Reshaping a nanobody against the UPF0248 protein A7316_03630

The target, UPF0248 protein A7316_03630 from an unclassified Candidatus Altiarchaeales archaeon, possibly a single domain of it: MGKIDFEKEVMEKDALNRIMWDPKLNPDDFEICYADRSELKRVNFSDIRVDGDFMVMGDKIIPVHRIRKIIRKGRVVWDKRRV

The starting binder, a nanobody of 121 residues: QVQLQESGGGLVQPGGSLRLSCAASGRVDSIDVMSWFRQAPGKEREFVATAIGSGGSAFYADSVQGRFTVSRDNAKNTVYLQMNSLKPEDTAVYYCAIRQKDSSGRWRWYWGQGTQVTVSS

Predicted starting complex, target first:
């Protein structure tokens, strides 16, 4: 069972913003798990651009509320269904 | 290859205001994060404020929340820090920083040289 390090970040965008602004974090270490229709998909944070309430990945634009988990170096650090 | 130029620092009385500016130039594409940090003598550099993305989401350290306002002008690749109700504990060198991907796709911080802010009677 992984420890959740982003305990203060309740909303998806707060967690994404922390990855970008926190100098103690390296964005290249993160992956984002999100819901796309009936599938869970996984993308490296380095492959997305965060723009307000959306993630942009090439020509796809995904609302950040679709995010289910955030993973740092293989460990879940934020989970929408907190335990 | 990215240059950051801060301006607006100086000496001000407690309760006063200053506005810092920082222009980014060189190899800048889309700048994801434009931030302000500060370092007081004998202390570690600390986060102050950041403006994120084209939508301009703002985030602040607790110690400056409600007193400082960050904003950015994306057409000029410039970030501003409006500092109101200044206190002696705000005295520090203020650094502009941006975070963007380098040519290999890795995220990096780029730092300015700093501008001194002194709040003193």
């Amino acid at each position: 069972m992984g420890k959740i390090d982003f305990e203060k970040e309740v909303m998806e965008k707060d967690a994404l913003n922390r990855i970008m602004w926190d100098p103690k974090l390296n964005p290249d270490d993160f992956e984002i798990c999100y819901a796309d229709r009936s599938e869970l998909k996984r993308v490296n944070f380095s492959d997305i651009r965060v723009d307000g309430d959306f993630m942009v990945m090439g020509d796809k634009i995904i609302p950040v509320h679709r995010i289910r988990k955030i993973i740092r170096k293989g460990r879940v650090v934020w989970d929408k269904r907190r335990v | 290859q990215v240059q950051l130029q801060e301006s607006g620092g100086g000496l001000v009385q407690p309760g006063g205001s200053l506005r810092l500016s920082c222009a980014a130039s060189g190899r800048v594409d889309s700048i994801d994060v434009m931030s302000w940090f500060r370092q007081a003598p004998g202390k570690e550099r600390e986060f102050v404020a950041t403006a994120i993305g084209s939508g301009g989401s703002a985030f602040y350290a607790d110690s400056v929340q409600g007193r400082f306002t960050v904003s950015r002008d994306n057409a000029k690749n410039t970030v501003y820090l409006q500092m109101n109700s200044l206190k002696p504990e705000d005295t520090a060198v203020y650094y502009c920083a941006i975070r963007q991907k380098d040519s290999s796709g890795r995220w990096r911080w780029y730092w300015g040289q700093g501008t001194q802010v002194t709040v003193s009677s």

The site includes a helical stretch of the target around N17, M20 and W21, the following loop from D22 to N26, then P27 and D28, and a patch around S46 beside a strand carrying R49, V50 and D51. At the start, the binder's F47, T50, I52 and F59 gather around target W21, while its V33 meets M20 and its F37 meets P23. From CDR3, R99 hydrogen bonds to the target backbone, K101 reaches S46, W107 lies across P27, D28, F45 and S46, and W109 rests on P23.

Residues are numbered sequentially along each chain, not by an antibody scheme, and substitutions are always in the binder. Each round builds on the best design so far and is compared with it. All structures and effects on binding are a model's educated guesses, and none has been measured.

Round 1. With I52V/R99L/W109G, predicted affinity falls sharply. The model cannot place this variant reliably, so only the old contacts offer clues. R99 hydrogen bonded to the backbone of target I19, M20, D22 and L25, which a leucine side chain cannot do. Glycine also removes the ring that lay on target P23, and valine shortens the side chain that met N17 and W21. Any of these could contribute.

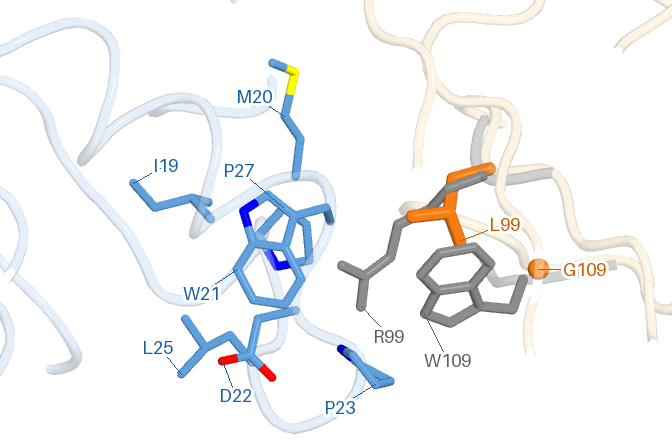
R99L and W109G, overlaid on the earlier pose near target M20, P23 and L25, with old side chains gray, new ones orange and target residues blue. Here and below, any dashes link polar atoms that lie close in one sampled model; the text goes by what most predictions agree on, which may be fewer bonds.

Round 2. T50L/F59I/R99Y is predicted to be very damaging, and no dependable pose emerges. T50 and F59 both lay against target W21, and both change shape here. Tyrosine at 99 offers a hydroxyl on a rigid ring, probably a poor replacement for an arginine tip that can donate hydrogen bonds in several directions.

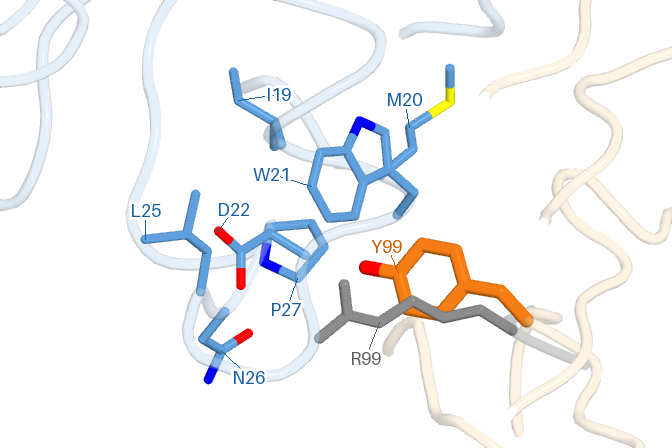
R99Y, overlaid on the earlier pose beside target I19, M20, D22 and L25.

Round 3. I52T/R99P/K101N is far inferior by the score, with the binder's position left uncertain. Proline cannot donate hydrogen bonds to the target loop and may also distort CDR3. Asparagine may be too short to reach the backbone of target S46 as K101 did, and threonine puts a smaller, more polar group by W21.

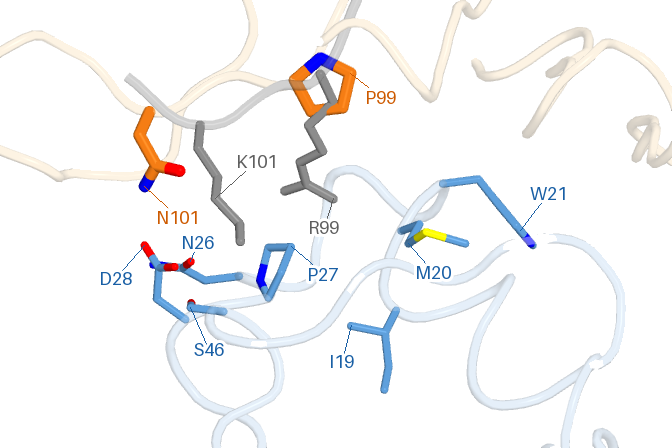
R99P and K101N, overlaid on the earlier pose near target M20, P27 and S46.

Round 4. F59L/R106H/W109I is predicted to be tolerated, with little net change. L59 still lies on target W21 and I109 on P23, which suggests that aliphatic side chains can stand in for these rings. H106 only grazes target D28, where arginine packed. The binder's W111 joins in at P23 and R99 settles against M20, but R99 loses its bond to I19, I52 leaves W21 and K101 loosens at S46. The starting design is kept.

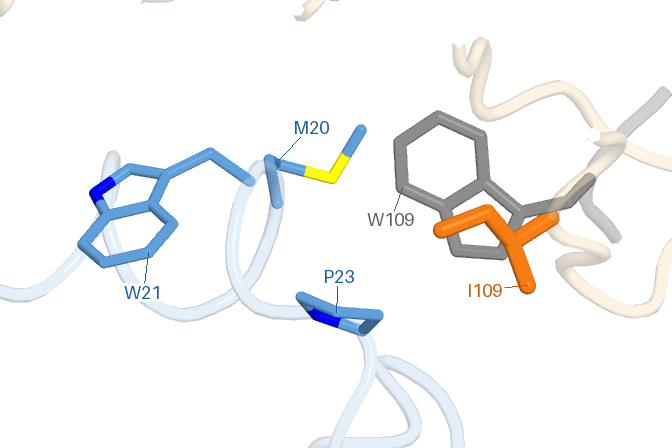
W109I beside target M20, W21 and P23.

Round 5. Predicted affinity decreases with I52G/G53W/K101L. The new tryptophan finds target L16 and V50, and the binder's I31 reaches R49 and V50. However, glycine at 52 gives up the packing on target N17 and W21, leucine at 101 loses the hydrogen bond to S46, and W107 loses its backbone bond to D28. The added hydrophobic contact apparently does not cover these losses.

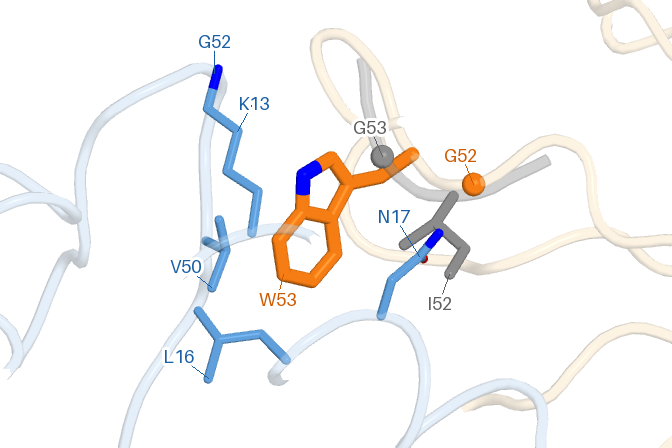
G53W and I52G near target L16, N17 and V50, with the old binder overlaid on the new pose.

Round 6. T50S/R99K/R106Y is predicted to be harmful. Lysine keeps the positive charge and the bonds to the backbone of target I19, M20 and L25, but misses D22. Meanwhile S50 only brushes target W21, Y106 hardly reaches D28, and W107 comes off F45. Lysine seems a partial mimic of arginine, although the decline cannot be assigned to it alone.

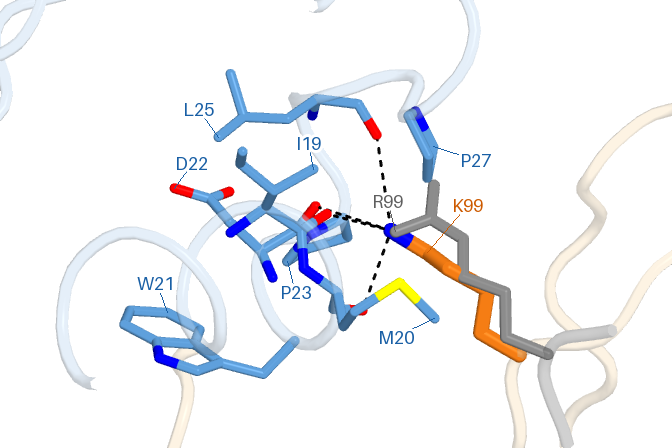
R99K among target I19, M20, D22 and L25.

Round 7. T50D/I52S/F59P sends predicted affinity steeply down. No convincing complex forms, even with R99 in place. All three original side chains touched target W21, so the likely problem is that its hydrophobic surroundings are dismantled at once, with a negative charge added beside the ring. Proline may also disturb the binder's strand at 59.

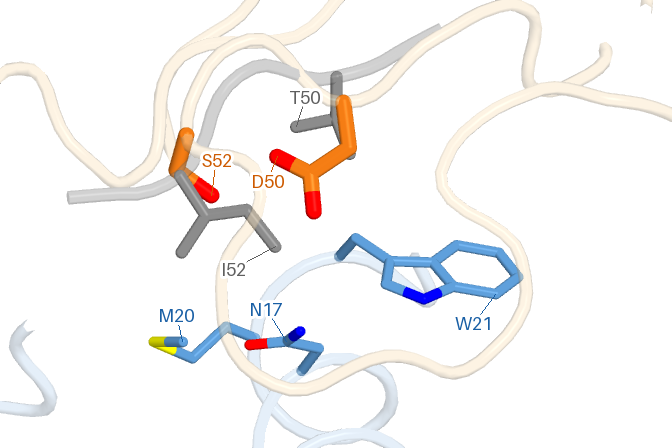
I52S and T50D, overlaid on the earlier pose next to target N17, M20 and W21.

Round 8. T50I/I52L/R99Y is predicted to be severely damaging and yields no trustworthy pose. This time the side chains facing target W21 are hydrophobic, though differently shaped. R99Y is the substitution shared with round 2, which casts suspicion on it without isolating it.

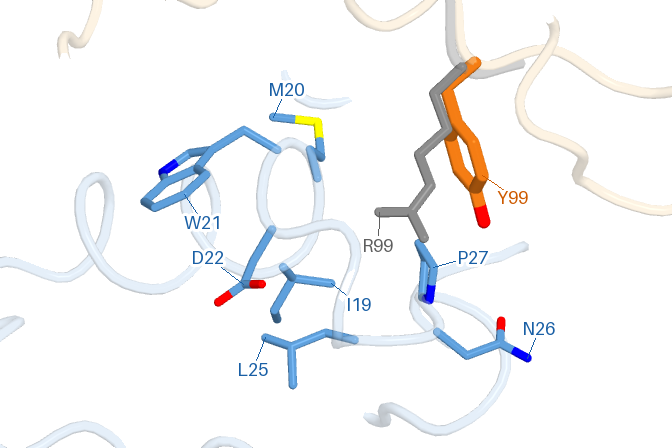
R99Y, overlaid on the earlier pose near target M20, D22, L25 and P27.

Round 9. For R99F/K101L, predicted affinity decreases greatly, and the model cannot settle on a placement. Both side chains lose their charge and their ability to hydrogen bond to the target backbone. K101L was compatible with a defined pose in round 5, so R99F is the likelier cause of this deeper fall.

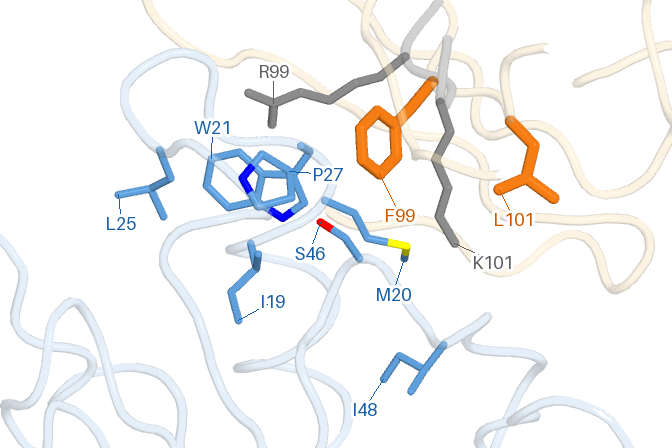
R99F and K101L near target M20, L25 and S46.

Round 10. V28I/I52S/G53S is inferior by the score. Binder positions 28 and 53 make no lasting contact before or after, while S52 skims target N17 and no longer packs on W21. The binder's W107 gains a hydrogen bond to S46 but loses F45 and its backbone bond to D28, and K101 loosens at S46. New contacts from F59 to target D14 and from R99 to M20 seem not to compensate.

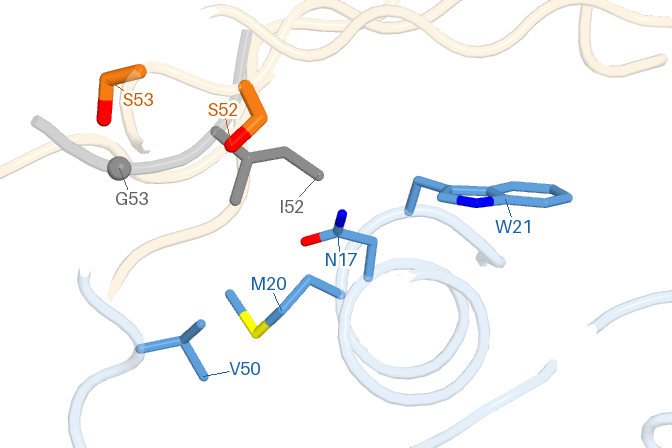
I52S and G53S near target N17, W21 and V50.

Round 11. G53S/G105L is predicted to be advantageous. The contacts do little to explain why: S53 has no stable partner, and L105 adds only a light touch on target D47 to the glancing ones glycine made with D28 and S46. Replacing flexible glycines might steady the loops, but that is conjecture. Both substitutions are carried forward.

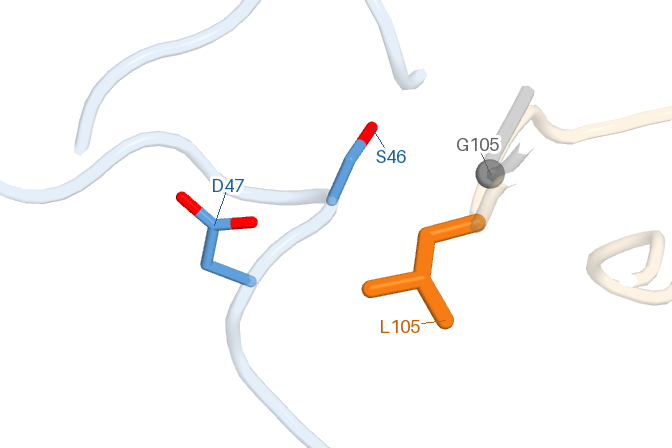
G105L next to target S46 and D47.

Round 12. Predicted affinity falls with K101R/S103D/W109F. In the best design so far, K101 packs on target S46 and bonds to the backbone of S46 and I48, whereas arginine keeps only the S46 bond. F109 touches target W21 as well as P23, and D103 stays clear of the target, as serine did. Binder W111 and R99 gain packing, but F47 leaves P23, I52 leaves W21 and W107 stops packing on D28. These scattered losses may explain the result.

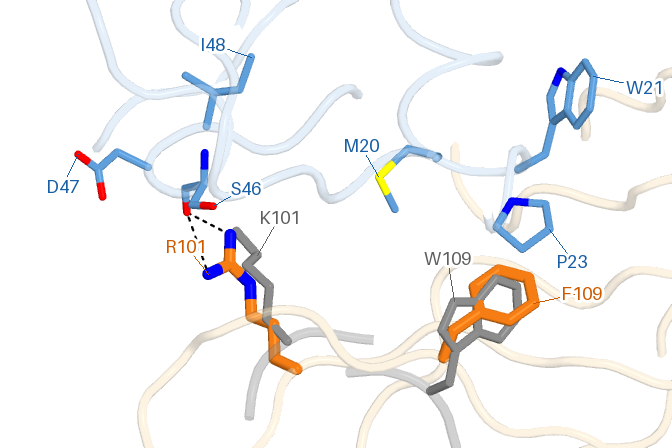
K101R and W109F with target W21, P23, S46 and I48.

Round 13. With I52S/K101R/W109F, predicted affinity rises. The binder shifts on the target, and its S57 now hydrogen bonds to N17, V33 packs on N17 and F59 reaches K8. F109 spans target W21 and P23, while S52 gives up W21, R101 only grazes S46 and W107 lets go of D28. Compared with round 12, the differences are I52S and the absence of S103D. A smaller residue at 52 may make room for the shift, but I52S also appeared in the setbacks of rounds 7 and 10, so any benefit seems to depend on context. This becomes the best design so far.

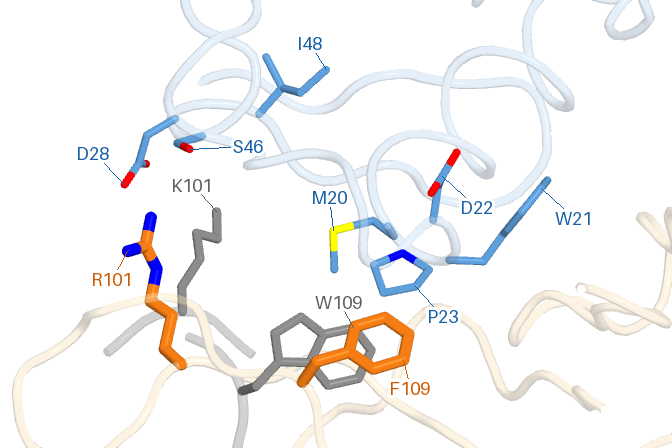
W109F and K101R with target W21, P23, D28 and S46.

Round 14. I31S/T50N/G56S increases predicted affinity. N50 trades threonine's packing on target W21 for a hydrogen bond to N17, a natural pairing of amides. S31 packs on target R49, where isoleucine had no regular contact, and S56 comes just within reach of D51. The binder's existing S52 and S54 now hydrogen bond to target D51, whose carboxylate suits small donors. This polar network plausibly outweighs the packing lost by binder D32 and V33, though no single substitution can be credited. All three are kept.

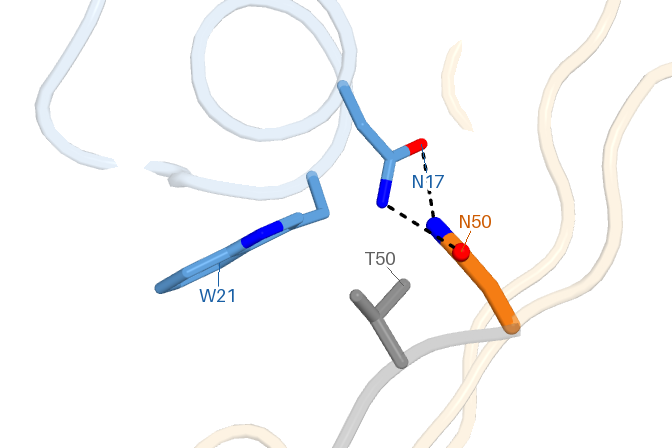
T50N beside target N17 and W21.

Round 15. S53V/R99S is predicted to be very harmful, and the pose becomes unreliable. S53 was only lightly touching target V50 and D51, whereas R99 bonded to the backbone of M20, D22 and L25 and packed on M20 and P27. Serine is polar but probably much too short for that job, although valine could also crowd the D51 patch.

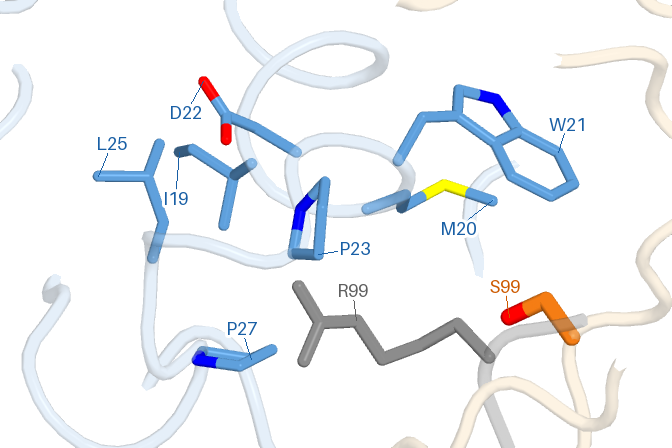
R99S near target M20, D22, L25 and P27.

Round 16. Predicted affinity falls a long way with S57G/F59N/F109W. W109 still lies on target P23, and G57 drops only faint contacts with K13 and G52. N59, however, abandons the phenylalanine's place on target K13, D14 and N17 and moves to W21. The pose shifts, breaking the bonds from binder N50 to N17 and from S52 to D51. Losing the ring at 59 may unseat CDR2, but the other two substitutions could share the blame.

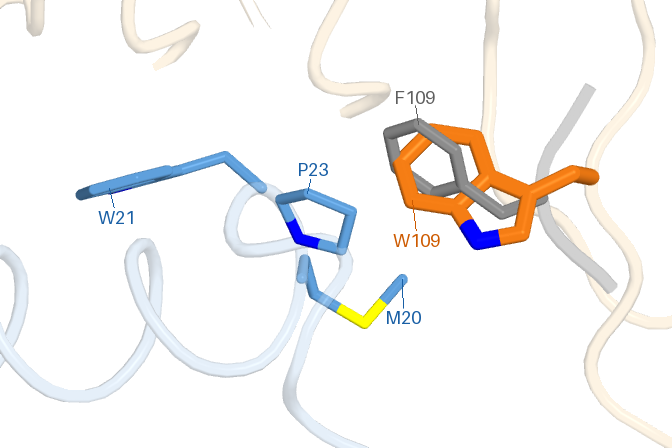
F109W beside target M20, W21 and P23.

The best design overall comes from round 14 and carries I31S/T50N/I52S/G53S/G56S/K101R/G105L/W109F. Its predicted affinity is far above that of the start, and its interface is modelled with confidence.

Its sequence: QVQLQESGGGLVQPGGSLRLSCAASGRVDSSDVMSWFRQAPGKEREFVANASSSGSSAFYADSVQGRFTVSRDNAKNTVYLQMNSLKPEDTAVYYCAIRQRDSSLRWRFYWGQGTQVTVSS

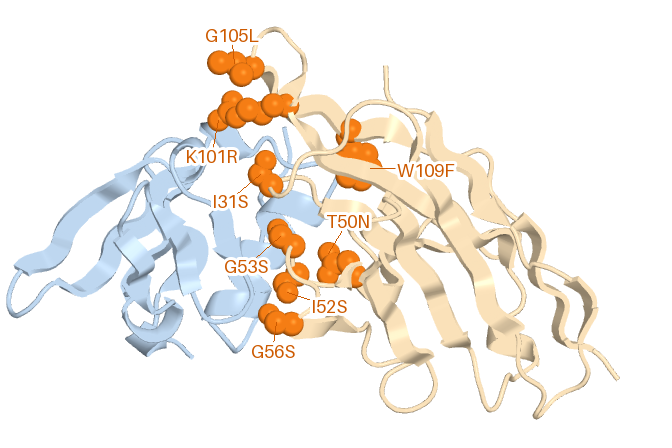
The final complex, with the target pale blue, the binder pale orange and the side chains that differ from the start as orange spheres.

What the predictions favor most consistently is arginine at binder position 99, bonding to the backbone of target M20, D22 and L25. Every variant that replaces it fares worse, always in company with other substitutions, and only the lysine variant keeps a defined pose. Around it they favor hydrophobic cover: binder V33 on target M20, F37 and F47 on W21, F37, F109 and W111 on P23, and W107 on M20 and P27. W107 also hydrogen bonds to target D28 and S46, and a long basic residue at 101 reaches the S46 backbone.

On the CDR2 side, the final pose favors small polar residues, with binder N50 bonding to target N17, S52 and S54 bonding to D51, and S31 from CDR1 against R49. Binder F59 lies along target K13, D14 and N17. Leucine there appears acceptable in the starting pose, while the asparagine and proline variants fare badly. The predictions argue against short or hydrophobic replacements at 99, leucine at 101, and stripping the cover from target W21 all at once. They also favor judging substitutions in combination, since I52S, K101R and W109F each turn up in both a loss and a gain.